A nanobody against a phage DUF2958 protein

The surface that the nanobody covered was made mostly of loops, rich in aromatic and other nonpolar side chains. It belonged to a DUF2958 domain-containing protein from an uncultured Caudovirales phage. All structures and effects on binding described here were computed rather than measured, and may be mistaken.

Target sequence: METQKAKRKHQLLTQEIKAKLQPLYNSEKHPEMEAIAQVKFFSPYSQWTWYAIEFDGVDTFWGLVDGFEMEYGYFSYSELEAVSVFGGVPAVERDCYWSPRPVKEIEAEILSRAVRV

Starting nanobody: QVQLVESGGGSVQAGGSLRLSCAASGRDFSTLVMAWFRQAPGKERENVAVIFPRGGSTYYAESVKGRFTISRDNAKNTVYLQMNSLKPEDTAVYYCAAEDLGGNPFESSEENIYWGQGTQVTVSS

Modelled complex:
Amino acid sequence: METQKAKRKHQLLTQEIKAKLQPLYNSEKHPEMEAIAQVKFFSPYSQWTWYAIEFDGVDTFWGLVDGFEMEYGYFSYSELEAVSVFGGVPAVERDCYWSPRPVKEIEAEILSRAVRV
Amino acid sequence: QVQLVESGGGSVQAGGSLRLSCAASGRDFSTLVMAWFRQAPGKERENVAVIFPRGGSTYYAESVKGRFTISRDNAKNTVYLQMNSLKPEDTAVYYCAAEDLGGNPFESSEENIYWGQGTQVTVSS
């Protein structure tokens, strides 16, 4: 069944957020600079959360992914855009109340929760 | 297997209100994405509203924003659709739907969707 894509309430990326994201490999080229996660995406029906640090301007992010495990890695803007329920209702959201933070702080918070059983 | 039973449909004059209910059973309700759909005669079935199990996140079709409110009561395994300021174009069979993805955001498919039998809503001028 071809489904019409439902209109997203909030864009995953705005021009402002794109302007703040660093280019790919910036953290590798500049290890002395603190890496900042500029945007948080999340699934409202799972624990999955994506913290984007770098973006190639087109589709590829690099950042911290808190899914079944916490990992640094690449993830796709178009794949997040395509995540849906009911054949077309977008199911990955940008956290509009979240502010950019050092990724090391986010990592430490995630690890702290995992240790508290 | 999820069973969904809708109630609350009926006839009402334009400008009126109705509240639809959908009782779910058979699976853990707290993990289900719940939705209302509607189908008017001669039209394709369309999504009206979605409510996600976490964070209170909701989605509404543009045609109902500001007039309809979806909500859920996890203690009663029930999802509701409060319909205010009803218009004749809201006339349709309304279906409750549930999707269970098991916590994996990438596994959506039609085979994971459960449907109720529908309840008629008729709005007269």

Residues are numbered sequentially along each chain, not by an antibody scheme. The starting nanobody lay across the target's Pro44 to Trp50 and Val83 to Glu93, with residues from all three CDRs and the framework gathered around the target's Phe86. Each design was made from the reference, the best sequence up to that point, and compared with it.

For binding to the target, p.Phe52Tyr with p.Ser57Asp in CDR2 was predicted to be strongly detrimental. The binder's Phe52 had rested against the target's Pro44, Tyr45, Val85 and Ala91, and Ser57 had hydrogen-bonded to the target's Glu93. The new design could not be placed reliably. A hydroxyl in a nonpolar site or a carboxylate facing Glu93 could each have been responsible.

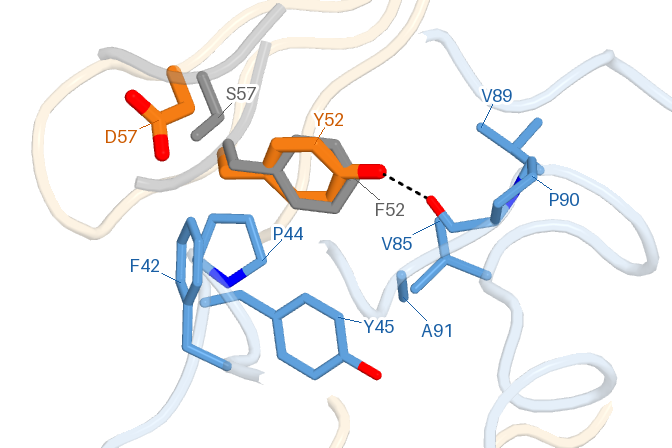
The p.Phe52Tyr and p.Ser57Asp changes near the target's Pro44, Tyr45, Val85 and Ala91, with old side chains gray, new ones orange and target residues blue. Only one of the repeated predictions is pictured each time, with dashes for its possible hydrogen bonds; the text follows the consensus of the predictions, so the two can differ.

Following p.Arg54Tyr in CDR2 and p.Ile113Met in CDR3, the binder was expected to bind about as tightly as the reference. Tyr54 kept arginine's main-chain hydrogen bond with the target's Pro44 and its packing along Pro44 to Ser46, but lost the bond to the Ser46 backbone. Met113 met Phe86 as isoleucine had. Preserved packing may have sufficed, and the reference stayed unchanged.

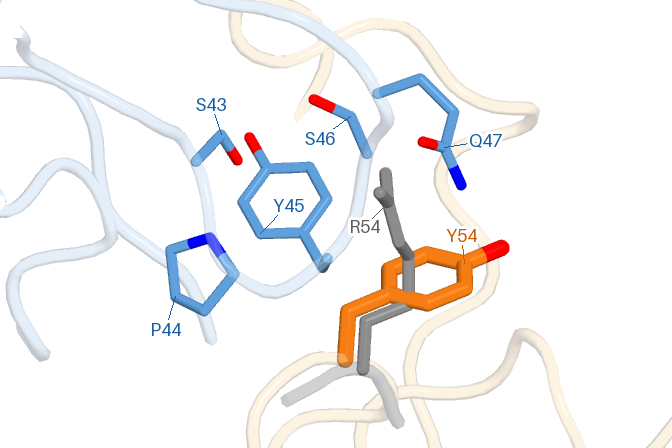
The p.Arg54Tyr change beside the target's Pro44, Tyr45 and Ser46.

With p.Ala97Pro at the base of CDR3, the target was modelled as held about equally tightly. Proline touched the target's Phe86 just as alanine had, so its compact ring appeared to fit without adding anything. It was not kept.

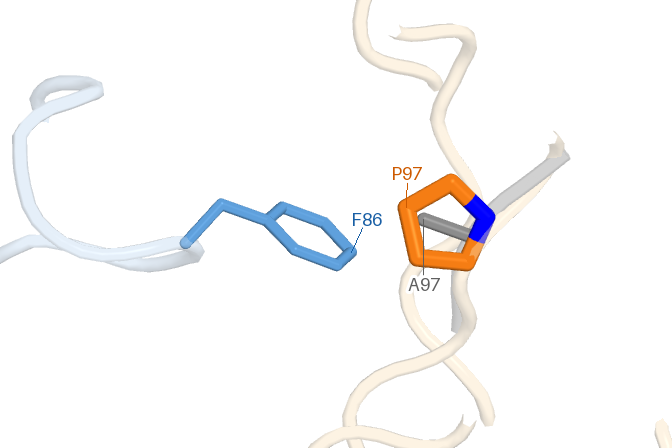
The p.Ala97Pro change beside the target's Phe86.

The pairing of p.Val33Trp in CDR1 with p.Ile113Met was computed to be highly detrimental. Val33 had sat among the target's Tyr45, Val85 and Phe86, and Ile113 against Phe86; afterwards no dependable binding arrangement emerged. Since Met113 had been tolerated earlier, the likelier cause was an indole too large for valine's space.

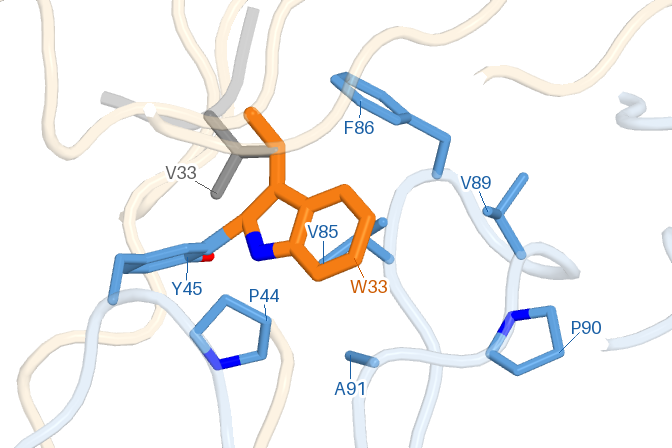
The p.Val33Trp change among the target's Tyr45, Val85 and Phe86.

After p.Arg54Ser and p.Ser57Arg, the binder was predicted to bind less tightly. Arg57 formed a salt bridge with the target's Glu93 and a hydrogen bond to the Pro90 backbone. Ser54, however, had no lasting contact, and the binder's Tyr59 left the target's Ala6. The new charge pair apparently could not make up for losing the hold on Pro44 to Ser46.

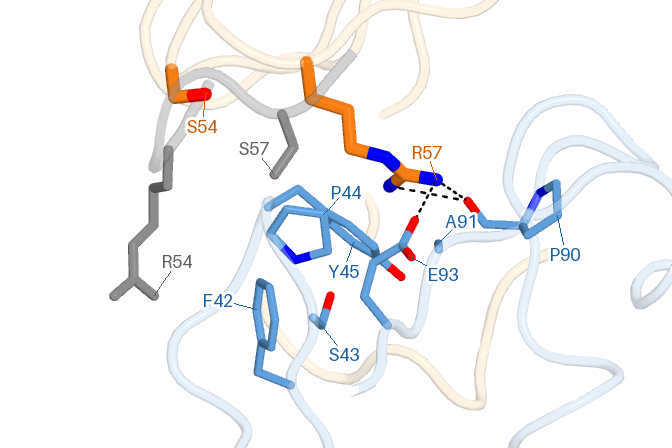
The p.Arg54Ser and p.Ser57Arg changes near the target's Pro44, Tyr45, Pro90 and Glu93.

Had p.Gly103Trp in CDR3 been adopted, the predicted hold on the target would have stayed about the same. Glycine had only grazed the target's Tyr45, Ser46, Trp48 and Phe68. Trp103 made a main-chain hydrogen bond to Trp48, but its ring found no steady packing, and the binder's Tyr59 again lost Ala6.

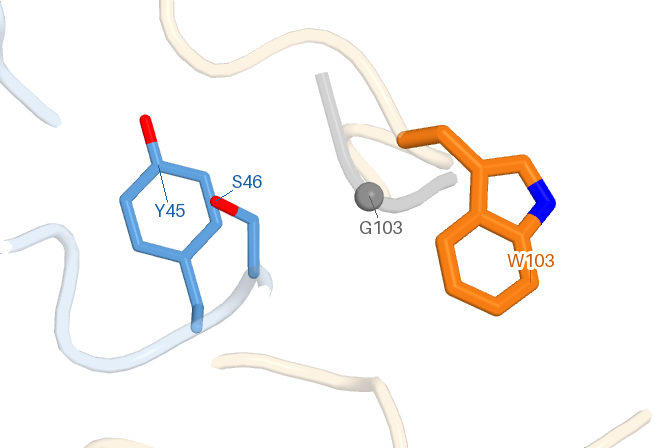
The p.Gly103Trp change near the target's Tyr45 and Ser46.

For binding, p.Ala97Val with p.Gly103Tyr was predicted to be detrimental. Tyr103 made the same main-chain bond to the target's Trp48 as tryptophan had, and Val97 still touched Phe86, so the contacts did not explain the decline. Crowding by a branched side chain at position 97 was one possibility.

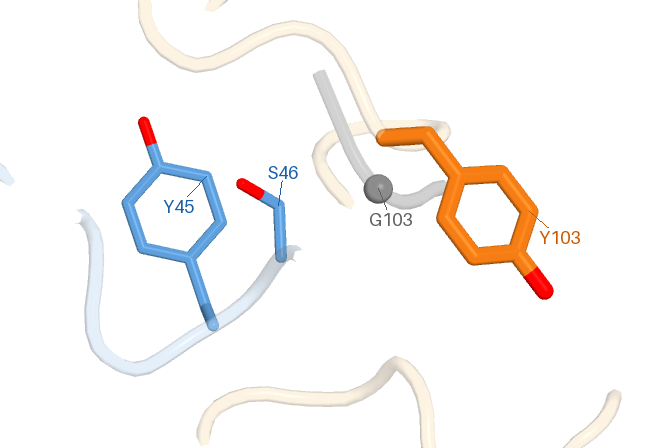
The p.Gly103Tyr change near the target's Tyr45 and Ser46.

Following p.Glu99Val and p.Glu110Tyr in CDR3, the binder was expected to bind less tightly. Glu99 had packed against the target's Val85 and Phe86 and hydrogen-bonded to the Phe86 backbone; valine retained only the Phe86 packing. Position 110 made no steady contact either way. Some packing appeared elsewhere, but the binder's Arg54 left Tyr45, its Phe106 left Trp48 and its Ser108 lost a bond to Ser84. Glu99 may have helped keep CDR3 in register.

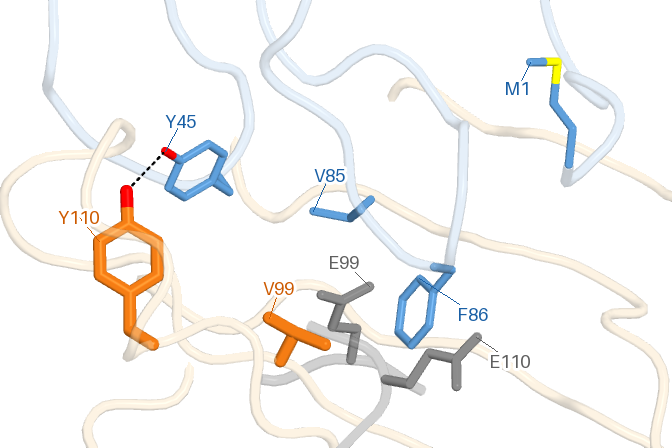
The p.Glu99Val and p.Glu110Tyr changes with the target's Tyr45, Val85 and Phe86.

With p.Ala97Ile and p.Glu99Lys, the target was modelled as held far more weakly. Both original residues had touched the target's Phe86, and the design no longer settled into a credible complex. Isoleucine may have crowded that ring, while lysine could not accept a backbone hydrogen bond as glutamate could. Their effects were not separated.

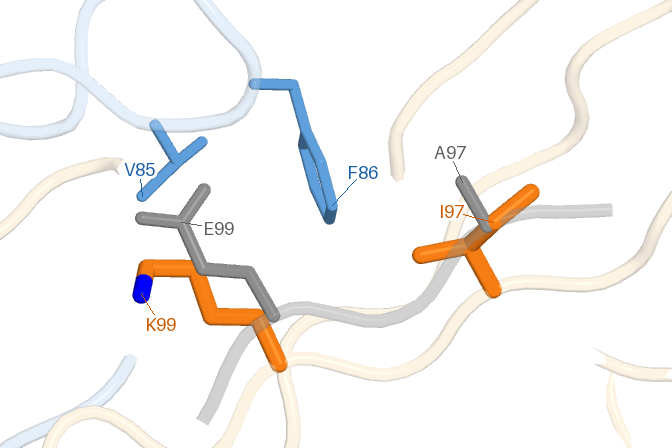
The p.Ala97Ile and p.Glu99Lys changes beside the target's Val85 and Phe86.

The combination of p.Val33Ile in CDR1 and p.Pro105Val in CDR3 was computed to be beneficial. Ile33 kept valine's partners, the target's Tyr45, Val85 and Phe86. Val105 kept the main-chain bond to Tyr45 and the packing on Trp48, but gave up proline's packing on Tyr45 and Trp50. The contacts alone did not account for the gain, although an extra carbon at 33 might have filled the site more snugly. This design became the reference.

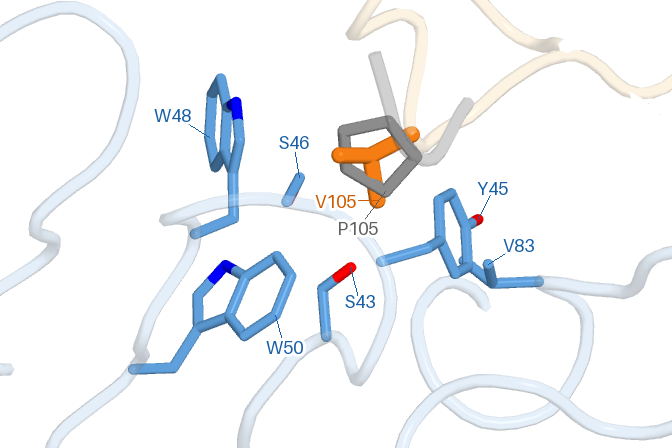
The p.Pro105Val change near the target's Tyr45, Trp48 and Trp50.

After p.Ile33Asn and p.Ser57Arg, the binder was predicted to bind much less tightly. Asn33 touched only the target's Phe86, losing Tyr45 and Val85. Arg57 stayed against Pro44 but lacked serine's hydrogen bond to Glu93, and this time formed no salt bridge. A polar amide probably suited the nonpolar site poorly, though either change could have contributed.

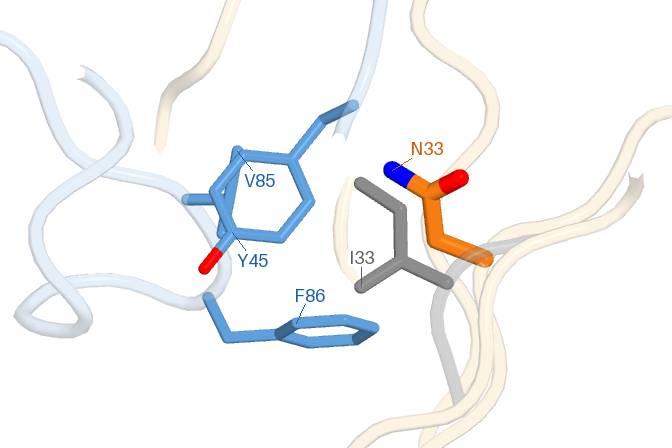
The p.Ile33Asn change among the target's Tyr45, Val85 and Phe86.

Had p.Val105Ile and p.Phe106Tyr been adopted, the modelled hold would have been about equal. Ile105 added packing on the target's Tyr45 and Trp50, whereas Tyr106 lost Trp48 and Trp50 and kept only Val83. These neighbours seemed to trade coverage of the same aromatic patch.

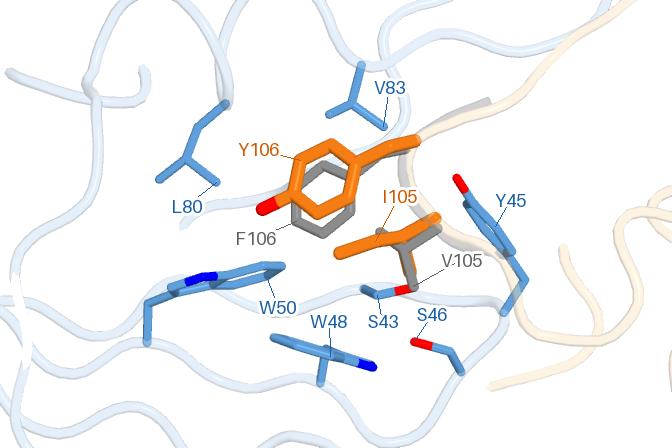
The p.Val105Ile and p.Phe106Tyr changes near the target's Tyr45, Trp48, Trp50 and Val83.

For binding, p.Tyr59Phe in CDR2 was predicted to be neutral. Phenylalanine kept the target's Ala6 and Val89 and also reached Lys7 and Pro90. Neither the hydroxyl nor the wider packing appeared to matter much, and tyrosine stayed.

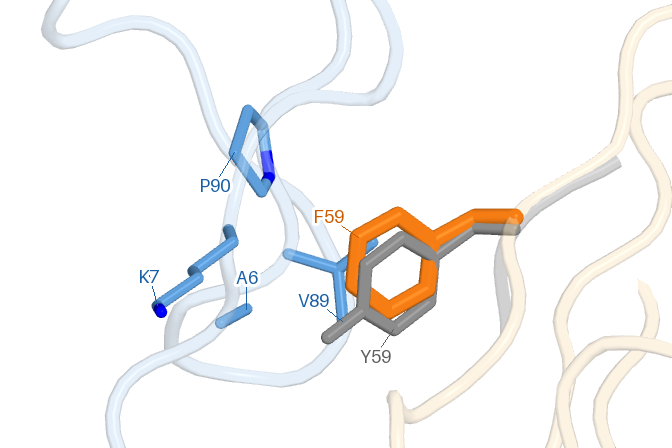
The p.Tyr59Phe change near the target's Ala6, Lys7, Val89 and Pro90.

Following p.Gly103Glu and p.Phe106Ser, the binder was expected to bind more tightly. Where glycine had just brushed the target's Trp48, Glu103 packed against Ser46, Gln47 and Phe68, hydrogen-bonded to the Gln47 backbone and bonded through its own main chain to Trp48. Ser106 surrendered phenylalanine's packing on Trp48, Trp50 and Val83, but it and the binder's Ser108 both gained main-chain bonds with the target's Ser84. The binder's Val105 reached Trp50, and its bond to Tyr45 passed to Asn104. CDR3 seemed to have reseated itself along the target's backbone. Neither change could be credited alone, and both entered the reference.

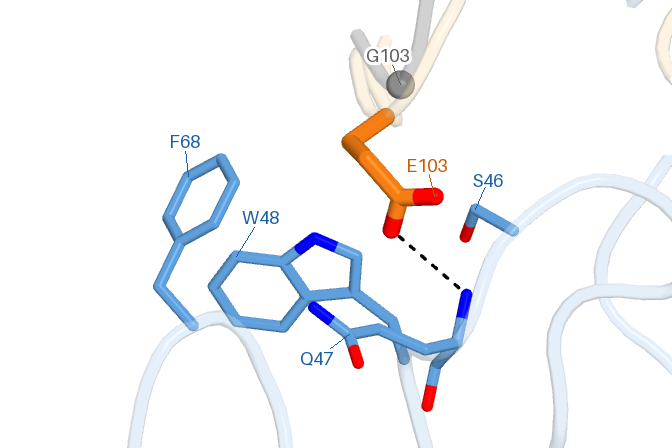
The p.Gly103Glu change beside the target's Ser46, Gln47, Trp48 and Phe68.

With p.Thr58Asp in CDR2, the target was modelled as held more tightly. Neither threonine nor aspartate touched it steadily, but the neighbouring Ser57 gained a main-chain hydrogen bond to the target's Glu93. The benefit was presumably indirect, perhaps through a small shift of CDR2. The change was carried forward.

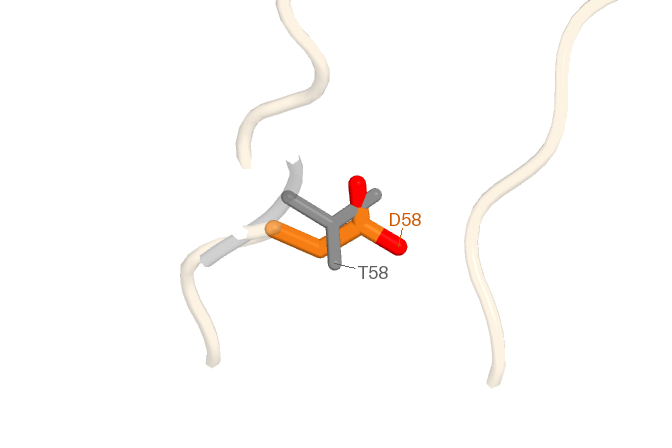
The p.Thr58Asp change, with no target residue near enough to be drawn.

The CDR3 change p.Asn104Ser was computed to be neutral. Both residues bonded to the target's Tyr45 through their main chain, which probably explained why the side chain mattered little. Asparagine was retained.

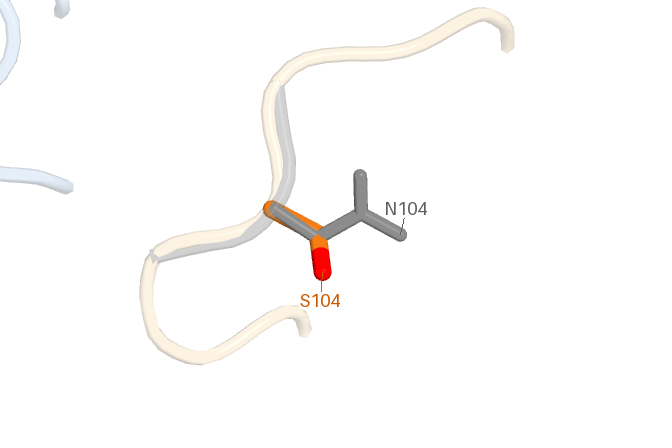
The p.Asn104Ser change, with no target residue close enough to be shown.

The best design overall carried p.Val33Ile, p.Thr58Asp, p.Gly103Glu, p.Pro105Val and p.Phe106Ser. It was predicted to bind far better than the starting nanobody, and its interface was modelled with confidence.

Final nanobody: QVQLVESGGGSVQAGGSLRLSCAASGRDFSTLIMAWFRQAPGKERENVAVIFPRGGSDYYAESVKGRFTISRDNAKNTVYLQMNSLKPEDTAVYYCAAEDLGENVSESSEENIYWGQGTQVTVSS

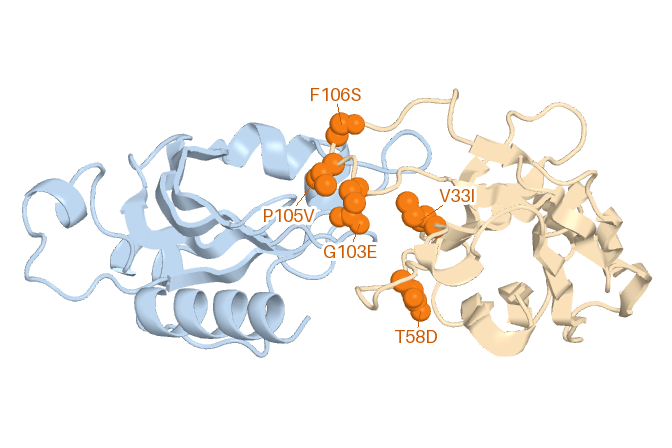
The whole final complex, with the target pale blue, the binder pale orange and side chains that differ from the start as orange spheres.

The predictions favored a close, mostly nonpolar enclosure for the target's Phe86, supplied by the binder's Ile33, Ala35, Phe37, Val50, Ala97 and Ile113, with Glu99 bonding to its backbone. They favored a medium aliphatic side chain at 33, a compact one at 97 and retention of Phe52 against the target's Pro44 and Tyr45. Position 54 appeared to need enough size to lie along that loop, and serine at 57 suited the target's Glu93, helped by aspartate at 58. In CDR3, the favored arrangement combined an aliphatic residue at 105 on the target's Trp48 and Trp50 with hydrogen bonds from Glu103, Ser106 and Ser108 to the backbone around Gln47 and Ser84.

The designs predicted to bind worse carried tryptophan or asparagine at 33, tyrosine at 52, serine at 54, a charge at 57, a branched residue at 97 or a replacement for Glu99. All of these came in paired changes, so they stood as cautions rather than individually established causes.